Client: The target is a small secreted protein from Diatrypaceae, possibly a single domain of it: MQFNTFTTAVLAALGLAAQAYGVTYELFTDANCQNKLTDLVIDPVSCATPSPGWSSMKLLGPGDDRTVTVYSVNNCGTPSAGSQQYAADYADCLGNFGFVANAAGLF

The starting nanobody, numbered sequentially along the chain, is: QVQLQESGGGLVQAGGSLRLSCAASGNIDLTANMGWYRQAPGKEREFVAAIFWGGSTDYADSVKGRFTISRDNAKNTVYLQMNSLKPEDTAVYYCASNAGGYWGQGTQVTVSS

Co-folded model of the target and the binder:
Amino acid sequence: MQFNTFTTAVLAALGLAAQAYGVTYELFTDANCQNKLTDLVIDPVSCATPSPGWSSMKLLGPGDDRTVTVYSVNNCGTPSAGSQQYAADYADCLGNFGFVANAAGLF
Amino acid sequence: QVQLQESGGGLVQAGGSLRLSCAASGNIDLTANMGWYRQAPGKEREFVAAIFWGGSTDYADSVKGRFTISRDNAKNTVYLQMNSLKPEDTAVYYCASNAGGYWGQGTQVTVSS
Repeated sequence: MQFNTFTTAVLAALGLAAQAYGVTYELFTDANCQNKLTDLVIDPVSCATPSPGWSSMKLLGPGDDRTVTVYSVNNCGTPSAGSQQYAADYADCLGNFGFVANAAGLF
Repeated sequence: QVQLQESGGGLVQAGGSLRLSCAASGNIDLTANMGWYRQAPGKEREFVAAIFWGGSTDYADSVKGRFTISRDNAKNTVYLQMNSLKPEDTAVYYCASNAGGYWGQGTQVTVSS
């Protein structure tokens, strides 16, 4: 049995790149990360408005030390209507929004 | 249409200070999350600092203790006070807003040794 000498190159190709990348979340329709809706990539600074809304989410893949914000309305400009912020490296279910989310932003 | 206009960049010696300003105009909500990213030649754009709805702040590890972000809601302006500057801080600094994915045109900061 021969070992594959390219394993190190694959890890390097995963690209632990700087903070130019977005983060990916699994979105769920329930508040306990049970009923999956879709995956969402949230790019830096941009405002993601997937449809329909979601009630919980869970980090999929690598996170980082930035902050994700979810919003009750389908834009990221009215946080007073309802918003919640979370560390983008928290790996467990985030389901305590207090509203159905309709937008998300990463800063 | 929303516009973000940076100012305050320039050339400074290592150990010096600069204060960047980002004036927002148009329909931008003063309570939106705003902040700064930077891009050095040949590198990816990277997070520097953010000020959030409700006033909390966050900083990249490389600038913690040296940079301070603040906001003047009456002027719809965000500031970045940069102290103890290092040559590694040389970059174009971009103001940004989550409100609609808005970016400014950038302001050059050059730190000479």

Consultant: All the structures and binding outcomes here are predicted, not measured.

Client: Take N33M in the binder's CDR1. Asn33 hydrogen-bonds to the target's Thr69 and Tyr71. What happens?

Consultant: Predicted affinity falls sharply, and no reliable binding mode emerges. Methionine cannot replace the amide's hydrogen bonds to those hydroxyl-bearing residues, which is the likely cost.

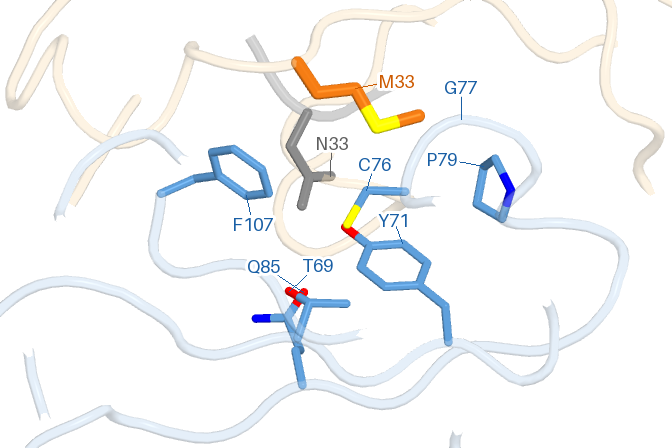
N33M near target Thr69 and Tyr71, with the old side chain gray, the new one orange and target residues blue. Only one of the repeated predictions is pictured each time, with dashes for its possible hydrogen bonds; the text goes by what most predictions agree on, which may be fewer bonds.

Client: What about W53V in CDR2, where the tryptophan rests against the target's Pro79 and Ser80?

Consultant: The result is a large fall in predicted affinity. Valine keeps Pro79 but loses Ser80, and binder Asn98 loses its hydrogen bond to the backbone of target Leu106. A small branched side chain probably cannot cover this helical patch as the broad ring does.

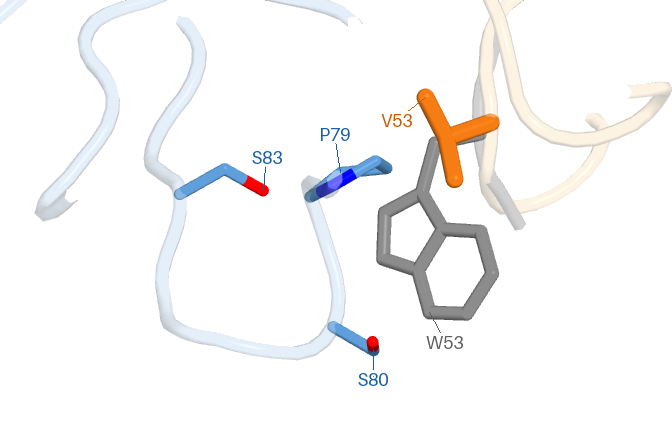
W53V with target Pro79, Ser80 and Ser83.

Client: Also in CDR2, Ser56 only grazes the target's Gln85. How does S56L fare?

Consultant: Predicted affinity is essentially unchanged, so the starting design remains the incumbent. Leucine settles against Gln85 and binder Glu46 meets target Gln19, but binder Asn98 loses its hydrogen bonds to the backbone of target Val45 and Leu106. Gains and losses may cancel.

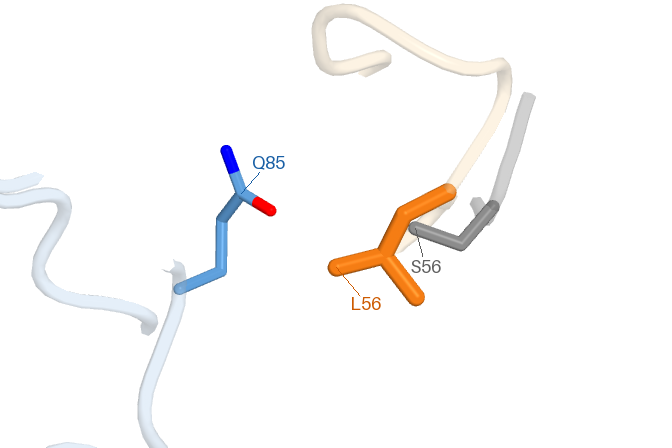
S56L beside target Gln85.

Client: And W53E/A99N/G101A? Trp53 covers the target's Pro79 and Ser80. In CDR3, Ala99 brushes target Cys76 and Gly77, and Gly101 brushes Val45 and Ser46.

Consultant: Predicted affinity falls steeply, with no dependable placement on the target. Losing the tryptophan is a plausible cause, given W53V, but the swaps cannot be separated.

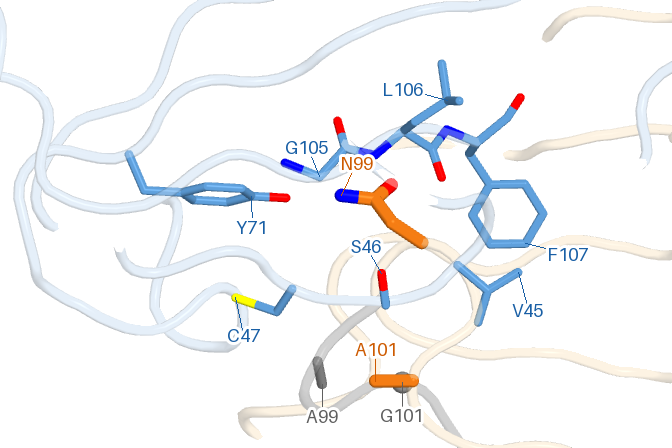
A99N/G101A overlaid on the incumbent's pose, near target Val45, Ser46 and Tyr71.

Client: Ser97 in CDR3 lies lightly against the target's Val45 and Phe107. What does S97R do?

Consultant: It brings a large fall in predicted affinity, and the complex becomes uncertain. A long, charged side chain may be hard to fit so close to this hydrophobic patch.

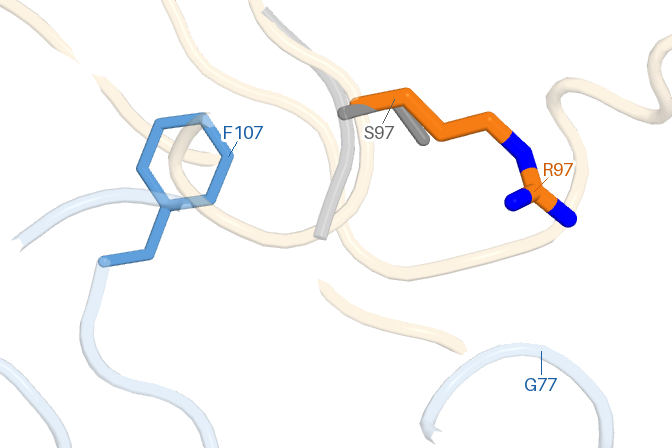
S97R overlaid on the incumbent's pose, with target Gly77 and Phe107.

Client: How about Y102R, in the same loop? Tyr102 makes only glancing contact with the target's Val45.

Consultant: Predicted affinity rises, and this variant becomes the incumbent. Arginine also just skims Val45, while binder Asn98 shifts its packing from target Phe107 to Gly105. The loop may sit a little differently, but the contacts do not clearly explain the gain.

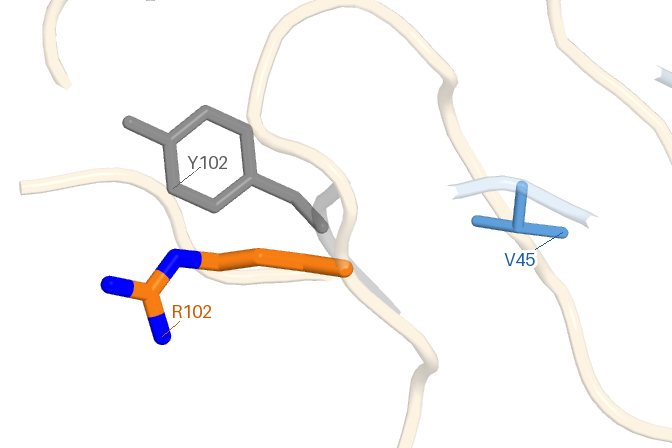
Y102R beside target Val45.

Client: Consider D29G/N98E/R102I. Asp29 in CDR1 grazes the target's Gly77 and Thr78. Asn98 hydrogen-bonds to the backbone of target Val45 and Leu106 and leans on Gly105, and Arg102 skims Val45.

Consultant: Here predicted affinity rises, and all three swaps are carried forward. Gly29 has no consistent partner, and Ile102 stays marginal. Glu98 gives up the backbone bonds, but lies against target Val45, Gly105 and Phe107 and hydrogen-bonds to Tyr71. Its longer chain plausibly combines nonpolar packing with a carboxylate that reaches the tyrosine hydroxyl, although no single swap can be credited.

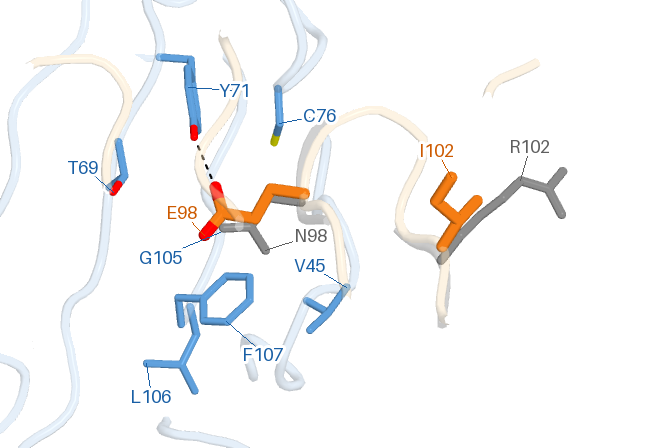
N98E/R102I with target Val45, Tyr71, Gly105 and Phe107.

Client: What of G101M, where the glycine just brushes the target's Val45 and Ser46?

Consultant: Predicted affinity falls, so the incumbent stays. Methionine reaches target Ser46 and Cys47, and binder Glu46 and Asp61 gain contacts with target Gln19 and Asp65, respectively. However, binder Glu98 comes away from Val45. Added bulk may disturb how CDR3 sits, outweighing the new contacts.

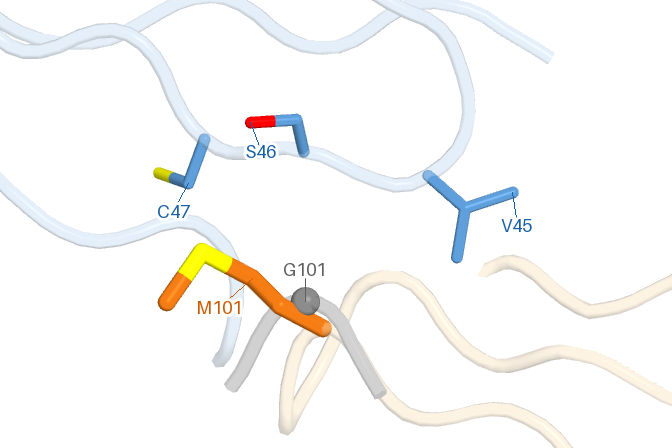
G101M with target Val45, Ser46 and Cys47.

Client: What does N33M do on this incumbent, where Asn33 still hydrogen-bonds to the target's Thr69 and Tyr71?

Consultant: Again predicted affinity falls a long way. Methionine lies against target Thr67 and Phe107 instead. Binder Phe52 trades Thr67 for Pro79, binder Tyr37 loses Pro44, and binder Ser56 gains a hydrogen bond to Gln85. The new packing seems a poor substitute for the asparagine's hydrogen bonds.

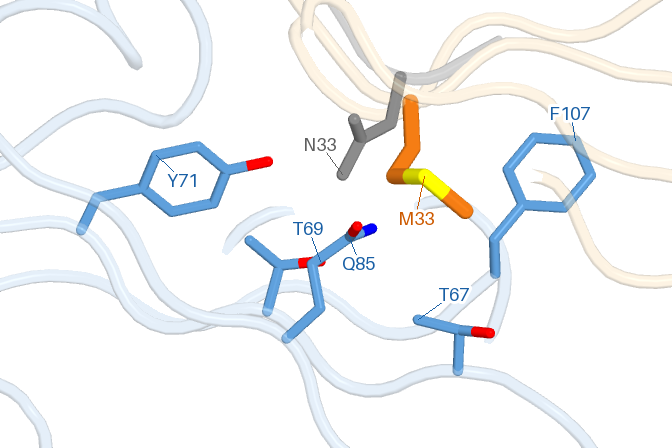
N33M with target Thr67, Thr69, Tyr71 and Phe107.

Client: In CDR2, Asp58 sits loosely by the target's Asp65, Arg66 and Thr67. How does D58N turn out?

Consultant: Predicted affinity rises, making this the incumbent. Asn58 hydrogen-bonds to the backbone of target Asp65. The amide is about the same size as the carboxylate but can donate a hydrogen bond, and it probably also relieves repulsion from that acidic residue.

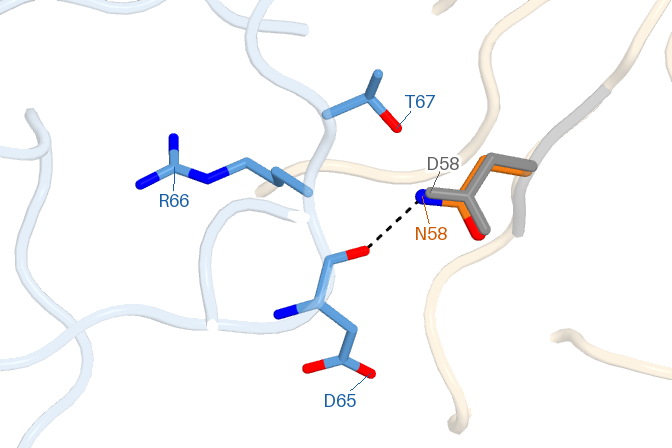
D58N with target Asp65, Arg66 and Thr67.

Client: Suppose CDR3 takes E98F/G101M/I102W. Glu98 contacts the target's Val45, Gly105 and Phe107 and bonds to Tyr71. Gly101 grazes target Val45, Ser46 and Cys47, and Ile102 grazes Val45.

Consultant: The fall in predicted affinity is large, and no convincing complex forms. Phenylalanine cannot keep the hydrogen bond to Tyr71, and the combined bulk may crowd the loop. Only G101M has been seen alone, and it was already unfavorable.

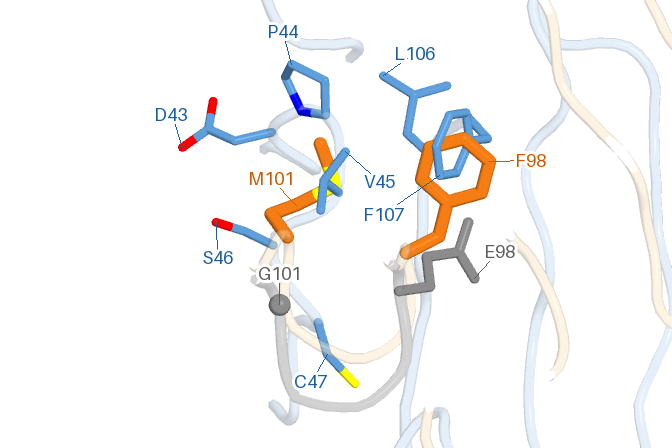
E98F/G101M overlaid on the incumbent's pose, near target Val45, Ser46, Cys47 and Phe107.

Client: Thr31 in CDR1 hydrogen-bonds to the backbone of the target's Gly77 and rests on Pro79. What about T31R?

Consultant: Predicted affinity holds about level, and the incumbent keeps its threonine. Arginine loses the Gly77 bond and merely brushes Pro79, while binder Glu98 gains a hydrogen bond to the backbone of target Leu106. Either that compensates, or the threonine's contacts contribute little.

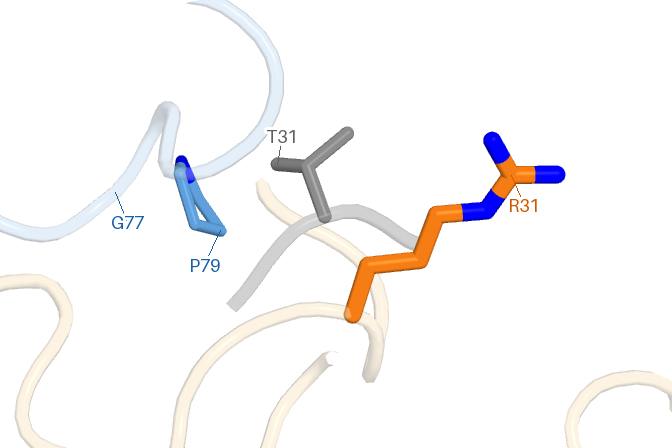
T31R with target Gly77 and Pro79.

Client: And M34Y/F52L/E98A? Met34 in CDR1 grazes the target's Phe107, and Phe52 in CDR2 lies against target Thr67, Gln85 and Phe107. Glu98 has its Tyr71 bond and its packing with Val45, Gly105 and Phe107.

Consultant: Predicted affinity falls heavily. Tyr34 remains marginal, and Leu52 keeps Thr67 and Gln85 but loses Phe107. Ala98 touches target Cys76 and Phe107, giving up Val45, Gly105 and Tyr71. Binder Asn33 also loses Tyr71, turning to Gln85 and Phe107, and binder Tyr37 leaves Phe107. Weaker hold on Tyr71 and Phe107 is a likely reason, though the blame cannot be divided among the swaps.

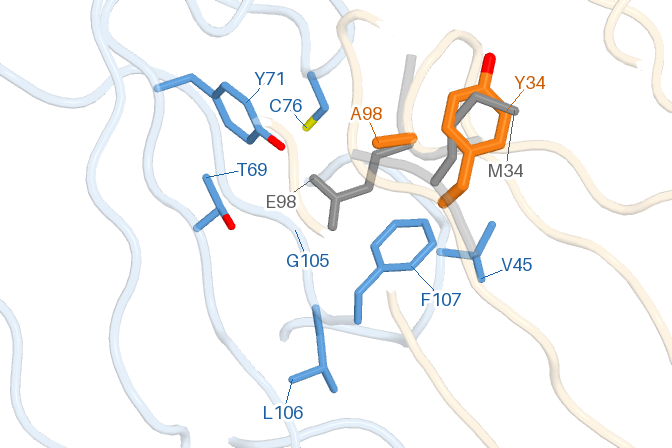
E98A/M34Y with target Val45, Tyr71, Cys76 and Phe107.

Client: How does S56V/A96S/G101R do? Ser56 skims the target's Gln85, Ala96 in CDR3 nestles against target Val45 and Phe107, and Gly101 brushes Val45, Ser46 and Cys47.

Consultant: There is a steep fall in predicted affinity, and the binder's position is unresolved. Serine puts a hydroxyl into a hydrophobic contact, and arginine adds bulk where methionine was unfavorable. Either could be responsible. Position 56 is less suspect, since it tolerated leucine earlier.

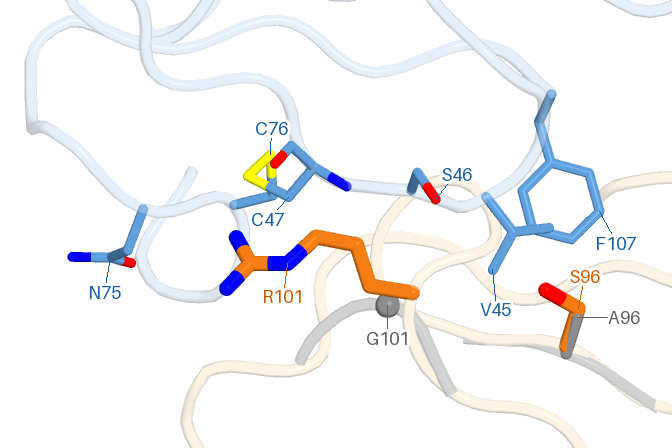
G101R/A96S overlaid on the incumbent's pose, near target Val45, Ser46, Cys47 and Phe107.

Client: Take N33T/E98W/G101V. Asn33 bonds to the target's Thr69 and Tyr71. Glu98 also bonds to Tyr71 while contacting Val45, Gly105 and Phe107, and Gly101 grazes Val45, Ser46 and Cys47.

Consultant: Predicted affinity falls far below the incumbent's, with no trustworthy binding mode. The variant replaces both of Tyr71's hydrogen-bond partners and enlarges position 101. Threonine is polar but may lack the reach, and tryptophan may be too large. These remain guesses about a combined change.

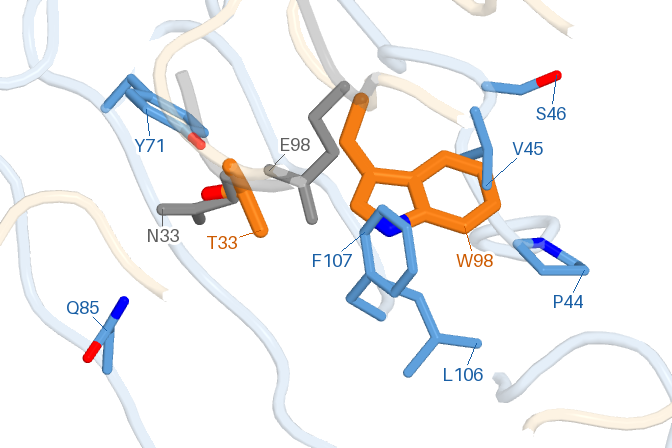
E98W/N33T overlaid on the incumbent's pose, near target Val45, Tyr71 and Phe107.

Client: What happens with G35N, at the end of CDR1? Gly35 only just meets the target's Phe107.

Consultant: Predicted affinity falls sharply, and the binder has no settled position. The absence of a side chain probably leaves room for the Phe107 ring, and asparagine would put a polar group into that space.

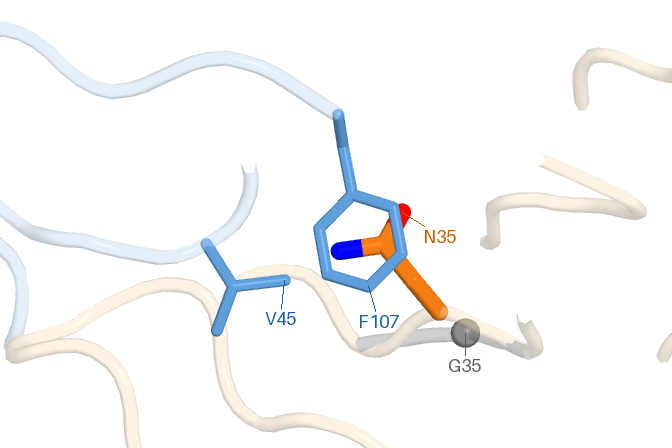
G35N overlaid on the incumbent's pose, with target Val45 and Phe107.

Client: Which design is best overall?

Consultant: The incumbent carrying D29G/D58N/N98E/Y102I. Its predicted affinity is far above the starting design's, and its interface is modelled with confidence. Its sequence is: QVQLQESGGGLVQAGGSLRLSCAASGNIGLTANMGWYRQAPGKEREFVAAIFWGGSTNYADSVKGRFTISRDNAKNTVYLQMNSLKPEDTAVYYCASEAGGIWGQGTQVTVSS

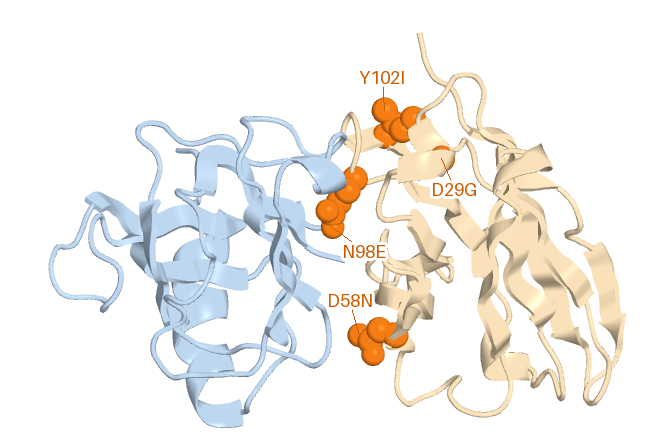
The final complex, with the target pale blue, the binder pale orange and the side chains that differ from the start as orange spheres.

Client: So what does this target want from a binder?

Consultant: The predictions favor a close-fitting, largely nonpolar cradle for the target's Val45 and Phe107. Binder Tyr37 and Ala96 contact both, Trp103 meets Val45, and Phe47, Ala50 and Phe52 surround Phe107. Several of these were never varied, so their roles rest on the modelled contacts alone.

Around that cradle, the predictions favor well-placed polar groups: binder Asn33 for target Thr69 and Tyr71, binder Glu98 for Tyr71, and a neutral amide at 58 for the backbone of target Asp65. Binder Tyr37 also hydrogen-bonds to target Arg66. Position 53 is best served by a broad aromatic ring over the target's Pro79 and Ser80.

Binder positions 31, 56 and 102 appear more forgiving. The predictions argue against methionine at 33, a small side chain at 53, an acid at 58, and added bulk at Gly35, Ser97 or Gly101, where light contact with the target does not seem to mean spare room.